Biochemist: The target is a bacterial thiamine pyrophosphate enzyme N-terminal TPP-binding domain-containing protein.

Target sequence: MVEKILDALNAHNINMATGVPDGWIVPIINGLSNDDRFDYIAAAREEECFGIAAGIAMSGKRVLVVMQNSGFLNSVGAYTTLCQKYQTPFVCLIAHRGGINDANGYDPNKYRSFEAITRGMNLFVHETTWETIATDIPKAMARSEGAGEPSFVTLTDRPAS

Starting minibinder: MKEEDRKFVIESQKLLPAYIKVVGDDEEAIRKIRREMLEARPSSKEESLVILRRLIEKYAALR

In silico complex, binder last:
Amino acid sequence: MVEKILDALNAHNINMATGVPDGWIVPIINGLSNDDRFDYIAAAREEECFGIAAGIAMSGKRVLVVMQNSGFLNSVGAYTTLCQKYQTPFVCLIAHRGGINDANGYDPNKYRSFEAITRGMNLFVHETTWETIATDIPKAMARSEGAGEPSFVTLTDRPAS
Amino acid sequence: MKEEDRKFVIESQKLLPAYIKVVGDDEEAIRKIRREMLEARPSSKEESLVILRRLIEKYAALR
């Protein structure tokens, strides 16, 4: 599963990533960190990811940003004033926590807040699955480059054990 | 992370404020530079930085 995702990222020249771990996306982060085809830059806080990603994307390189939905909610200011304003293309993979499938319990406030805020900001958000993510991320990257703004790809369920 | 990849991230972070200073709120310049970077398809991280620096200088001369 992770290896197929990494192979797809490499095939589409998505060789840089930055993020903050979440239990659902840790397998992807570990795969990126342990594979010499990729450069993963761990950030202390999610808002730093957007500065790192903006610099990479502005320099013409593809980058994947990974974080939990609450991490984006904490970073909206940095996102709007930097990535959105300067049209930096990249894909942000979101662990969309707090929904019905979240093993840590149902938390509709976080889930609904992410939905409402991203909709209100008119962001491109595509719900993916663990089966289609290897296809969806490269497609979202191409859309991001064409549109001149980041694309968001969300996972609403944990990885298969 | 390799030393050269760390250098790329650091240098891209230095170029970001220089880029912002040159383009400011000029949406057309922002769009044009983004497309020029994508179309250049630099073959290396070092080439990416060279091209971006040249674009920043080019647009600074036009303002």

All structures and effects on binding here are computed rather than measured.

How does Y to L at position 19 affect this binder?

Structural biologist: It probably underperforms the starting sequence by a wide margin. The binder's Y19 rests against target M58 and Y86, whereas the leucine variant cannot be placed reliably. Leucine may be too small to replace that broad ring.

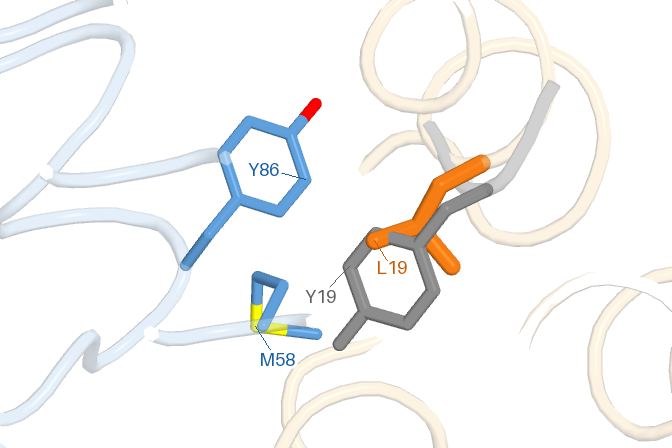
Y to L at position 19 beside target M58 and Y86, with the old side chain gray, the new one orange and target residues blue. The close-ups each come from a single predicted structure, whose polar contacts are dashed; some don't hold up in repeat predictions, and the text doesn't count them.

Biochemist: Are Q to M at position 13 and L to F at position 15 likely to hurt the interaction?

Structural biologist: Yes, they likely hurt it badly. Binder Q13 hydrogen-bonds to the backbone of target G51, while methionine only lies against G51 and I52. Position 15 grazes target M58 either way, so the lost bond is the likelier cause, though it isn't isolated.

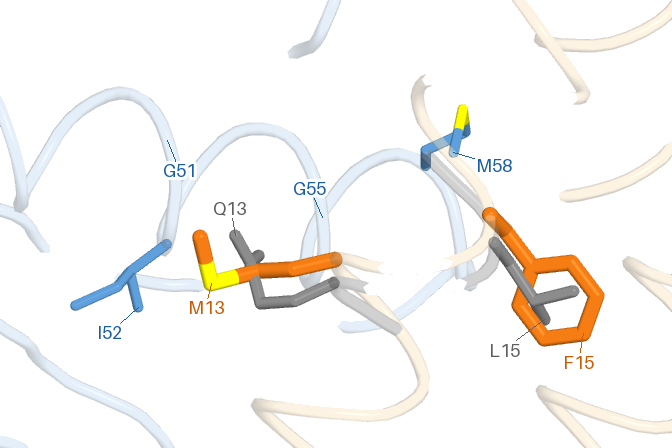
Q to M at position 13 and L to F at position 15, near target G51, I52 and M58.

Biochemist: What do L to V at position 15 and R to E at position 34 do to affinity?

Structural biologist: They sharply lower predicted affinity, leaving no dependable model of the complex. Binder L15 is peripheral, but R34 hydrogen-bonds to target Q87 and the backbone of E145. Glutamate cannot donate those bonds and may be repelled by E145.

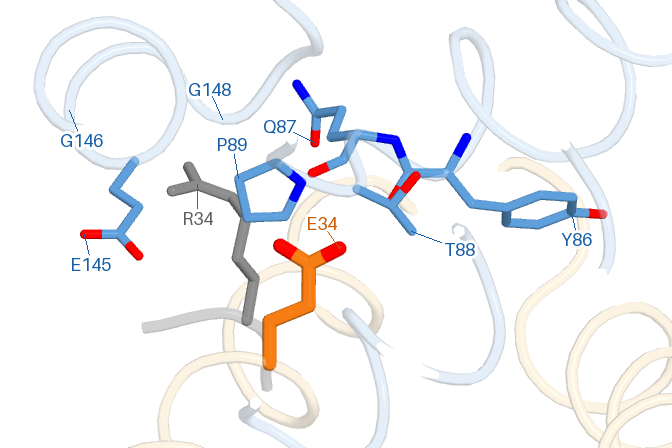
R to E at position 34, near target Q87, E145 and G148.

Biochemist: Do L to N at position 38 and S to A at position 43 give the target a stronger partner?

Structural biologist: No, a weaker one is predicted. Binder L38 leans on target E145, and binder S43 brushes target K61. Neither replacement keeps a steady contact, and binder R34 loses its hydrogen bond to target Q87. Either substitution could be responsible.

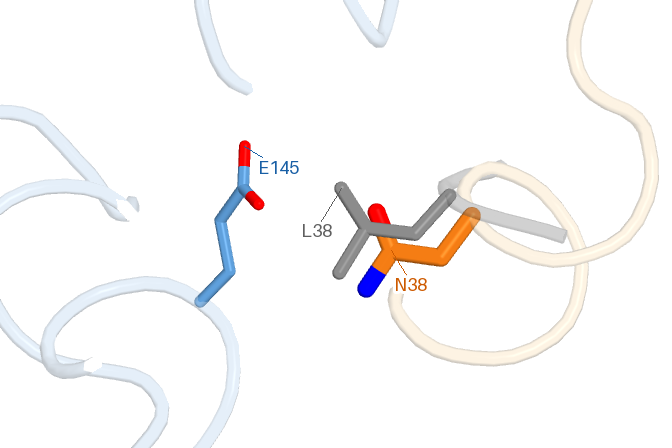
L to N at position 38, beside target E145.

Biochemist: Will the variant with D to N at position 5 and L to T at position 49 bind worse?

Structural biologist: No, it is predicted to bind better, and it becomes the parent sequence. Binder D5, in the first helix, puts a negative charge beside target D39. Neutral asparagine keeps that contact and adds a hydrogen bond, although binder K45 loses its salt bridge to the same aspartate. Position 49 only skims target S59 before and after, so relief of repulsion is plausible, but the substitutions aren't separated.

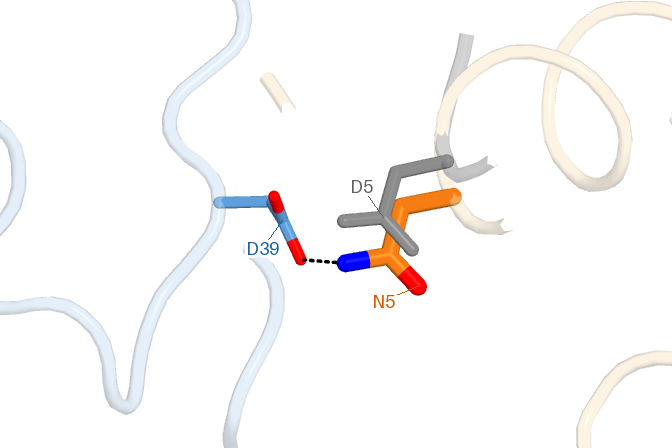
D to N at position 5, beside target D39.

Biochemist: How do R to F at position 34 and L to K at position 52 compare with that parent sequence?

Structural biologist: They probably fall far short, and the binder's placement becomes uncertain. Phenylalanine cannot make the arginine's hydrogen bonds, and lysine brings charge where binder L52, in the third helix, nestles against target M58 and S59. Either could be costly.

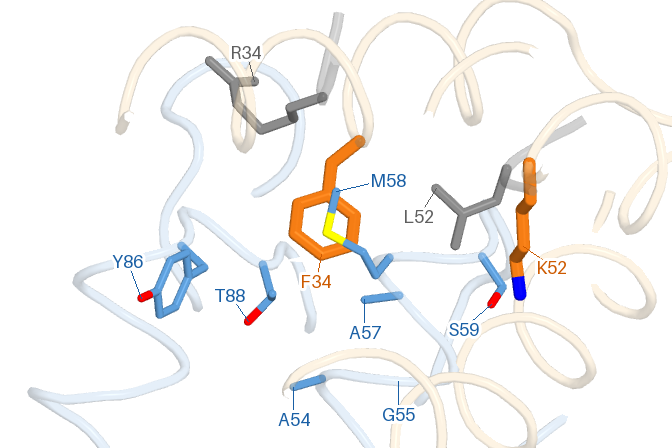
R to F at position 34 and L to K at position 52, overlaid on the earlier design's pose near target M58, S59 and Y86.

Biochemist: Would V to W at position 9 with R to Q at position 34 harm the interaction?

Structural biologist: Yes, probably severely. No convincing arrangement emerges. Tryptophan may be too bulky where binder V9 meets target I41, and glutamine may lack the reach of arginine toward target E145.

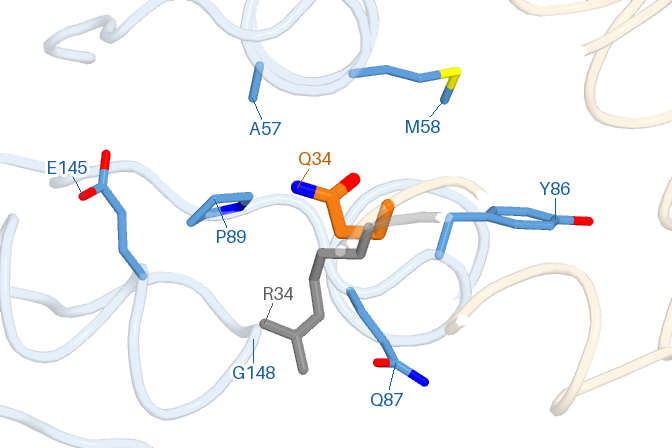
R to Q at position 34, near target Q87, E145 and G148.

Biochemist: What happens to affinity with Q to K at position 13 and T to L at position 49?

Structural biologist: It is predicted to drop steeply. Lysine touches target G51 without glutamine's backbone hydrogen bond, and binder L16 leaves target L82. The restored leucine still hardly reaches target S59. I suspect the missing bond, for which the returning salt bridge between binder K45 and target D39 apparently doesn't compensate.

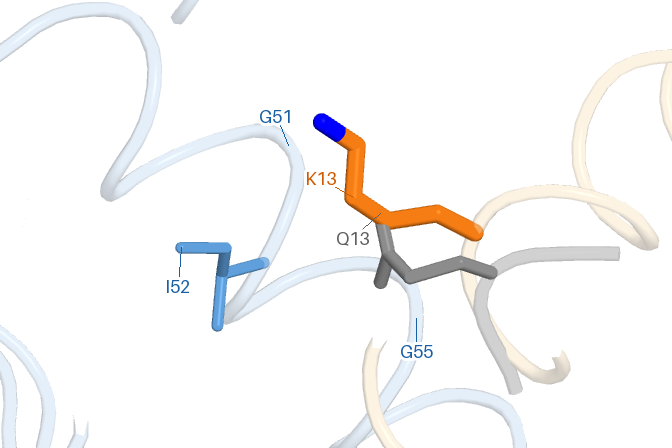
Q to K at position 13, near target G51, I52 and G55.

Biochemist: Does M to F at position 37 make a stronger partner?

Structural biologist: No, a weaker one, by prediction. Binder M37, in the second helix, contacts target S59, and phenylalanine also reaches G60. Meanwhile target Q87 loses its packing with binder I30 and its hydrogen bond with binder R34. Other contacts come and go too, leaving the cause unclear.

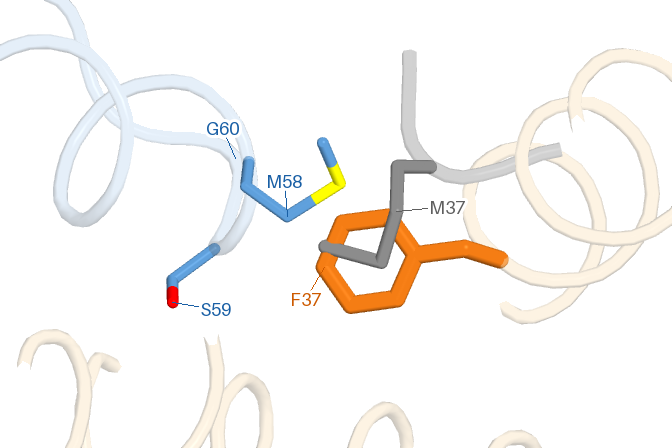
M to F at position 37, near target M58, S59 and G60.

Biochemist: Is the variant with I to L at position 30 going to bind worse?

Structural biologist: Yes, far worse in the predictions. Both side chains sit against target Y86 and Q87, but binder R34 loses target E145 and G148, and binder L16 loses target G55. Moving the side chain's branch point may shift how the helices settle.

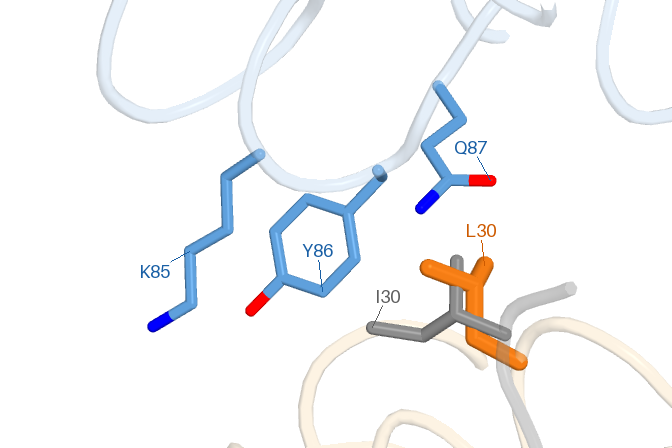
I to L at position 30, near target K85, Y86 and Q87.

Biochemist: How does Y to F at position 19 fare against the parent sequence?

Structural biologist: It probably outperforms it, and the substitution is carried forward. The ring still lies against target M58 and Y86, and binder K45 gains contact with target K61. Given leucine's result, this largely nonpolar patch seems to favor an aromatic ring, preferably without the hydroxyl.

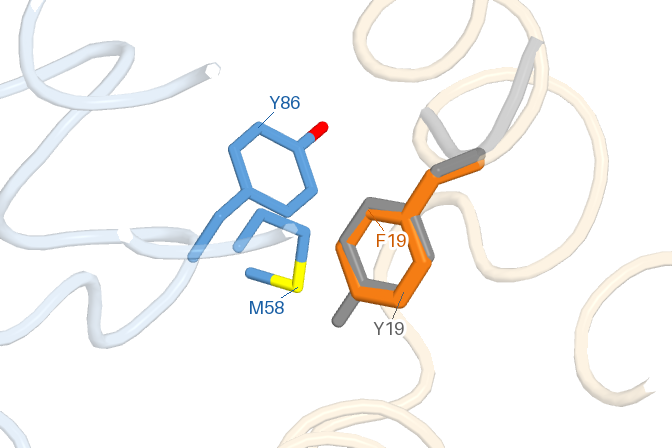
Y to F at position 19, beside target M58 and Y86.

Biochemist: Is Q to L at position 13 likely to hurt?

Structural biologist: Yes, it likely does. Leucine only brushes target G51 and I52, and the backbone hydrogen bond disappears, although binder S12 gains a bond to target S59. This lone substitution strengthens the inference that glutamine's amide matters here.

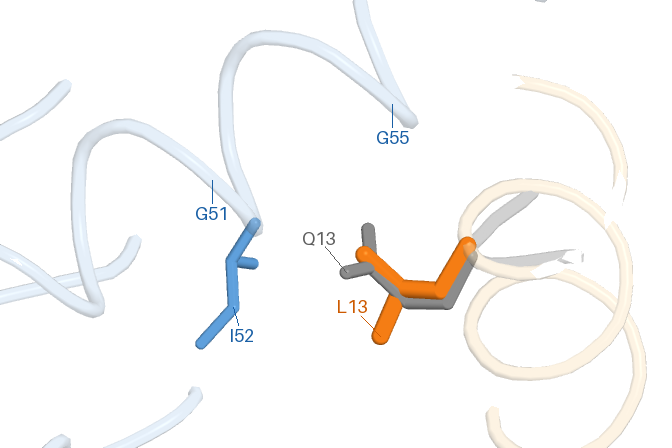
Q to L at position 13, near target G51, I52 and G55.

Biochemist: What do N to H at position 5 and S to Y at position 48 do to affinity?

Structural biologist: They greatly lower computed affinity, and the bound arrangement is unresolved. Binder N5 hydrogen-bonds to target D39, and binder S48 to the backbone of target S59. Tyrosine may not fit serine's space, and histidine may bond less well than asparagine.

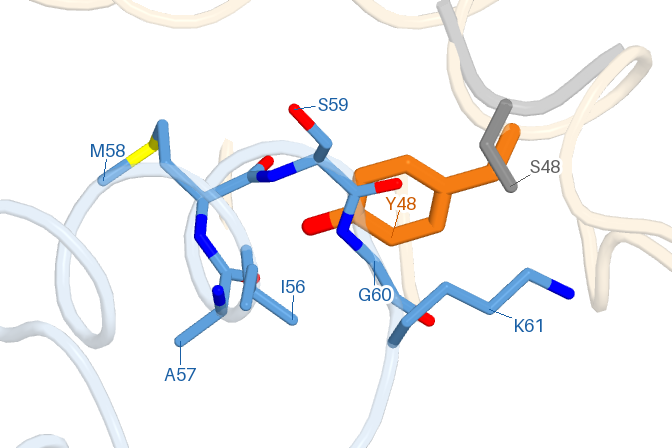
S to Y at position 48, overlaid on the earlier design's pose near target S59, G60 and K61.

Biochemist: Do N to A at position 5 and S to E at position 12 yield a stronger partner?

Structural biologist: No, a much weaker one is expected. Alanine touches target D39 but loses the hydrogen bond. Binder S12 sits against target G55, and glutamate keeps that contact while bonding to target S59. Binder L16 also trades target G55 and L82 for M58. Fitting a larger, charged group against the target helix may cost more than its bond returns, though alanine could share the blame.

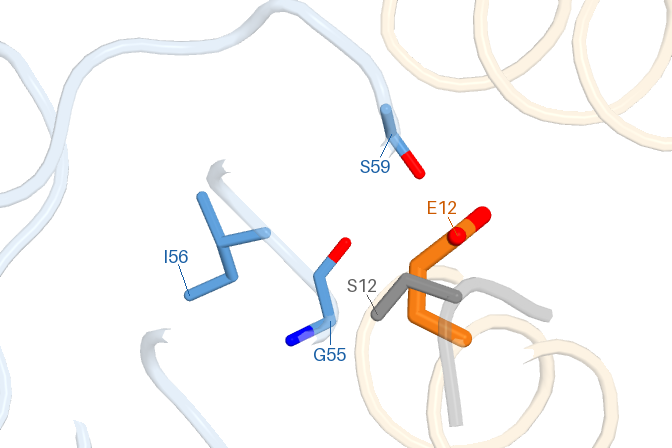
S to E at position 12, near target G55, I56 and S59.

Biochemist: Will D to E at position 25 with R to H at position 34 bind worse?

Structural biologist: Yes, modelled binding is worse. Either acid in the binder's loop forms a salt bridge with target K85. Histidine bonds to the backbone of target Y86 and Q87 but gives up arginine's contacts with E145 and G148, while binder P42 and K45 release target K61. That rearrangement may explain the decline.

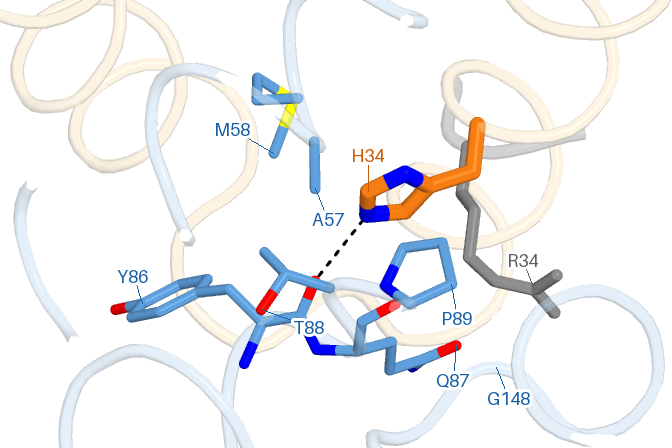
R to H at position 34, near target M58, Y86, Q87 and T88.

Biochemist: How do M to F at position 37 and R to M at position 41 compare with the parent sequence?

Structural biologist: They probably outperform it, and both are kept. Binder R41 has no stable target contact, whereas M41 settles against target G60, which binder F37 also reaches alongside target S59. Binder V9 gains target I56, although binder R34 lets go of target Q87. Phenylalanine alone fares worse in an earlier parent sequence, so methionine may complete a nonpolar cover over the glycine, or may supply the gain itself.

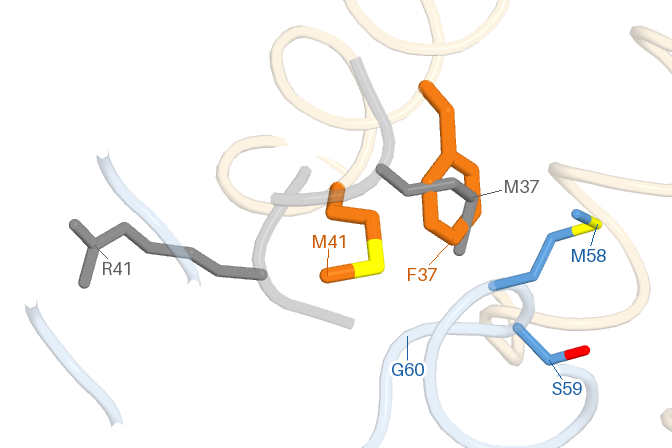
M to F at position 37 and R to M at position 41, near target M58, S59 and G60.

Biochemist: Which design is best overall?

Structural biologist: That variant, which carries N5, F19, F37, M41 and T49. It has a confidently modelled interface and is predicted to bind far better than the start.

Its sequence: MKEENRKFVIESQKLLPAFIKVVGDDEEAIRKIRREFLEAMPSSKEESTVILRRLIEKYAALR

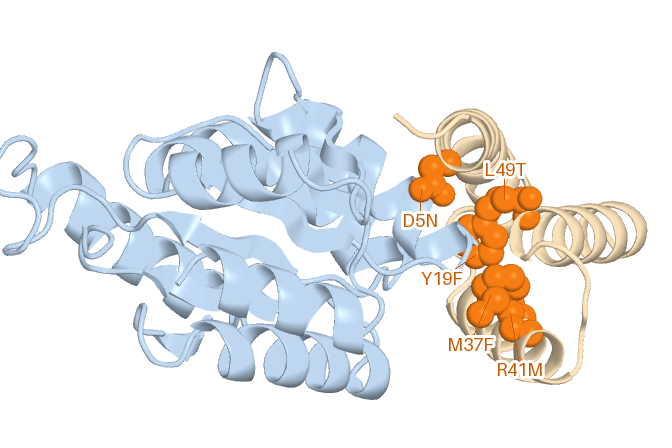
The final complex, with the target pale blue, the binder pale orange and side chains that differ from the start as orange spheres.

Biochemist: What does this target want from a binder?

Structural biologist: The predictions favor a mostly nonpolar face. Binder F8, V9 and L16 cover target M16, I41 and the helix around G55. Binder F19, I20, V23 and I30 surround target Y86, with phenylalanine preferred at 19 and isoleucine over leucine at 30. Binder F37 and M41 together cover target G60, and binder L52 meets target M58 and S59.

They also favor well-placed polar groups: a neutral amide at binder position 5 for target D39, glutamine at 13 and serine at 48 for the target backbone, and an acid at 25 for target K85.

They argue against an acid at binder position 5, leucine at 19 and losing the hydrogen bond at 13. Less certainly, since the substitutions come paired, they disfavor bulk at 9 or 48 and charge at 12 or 52. Arginine remains the safer choice at 34: it has no steady target contact in the final model, yet every paired variant replacing it is predicted to bind worse.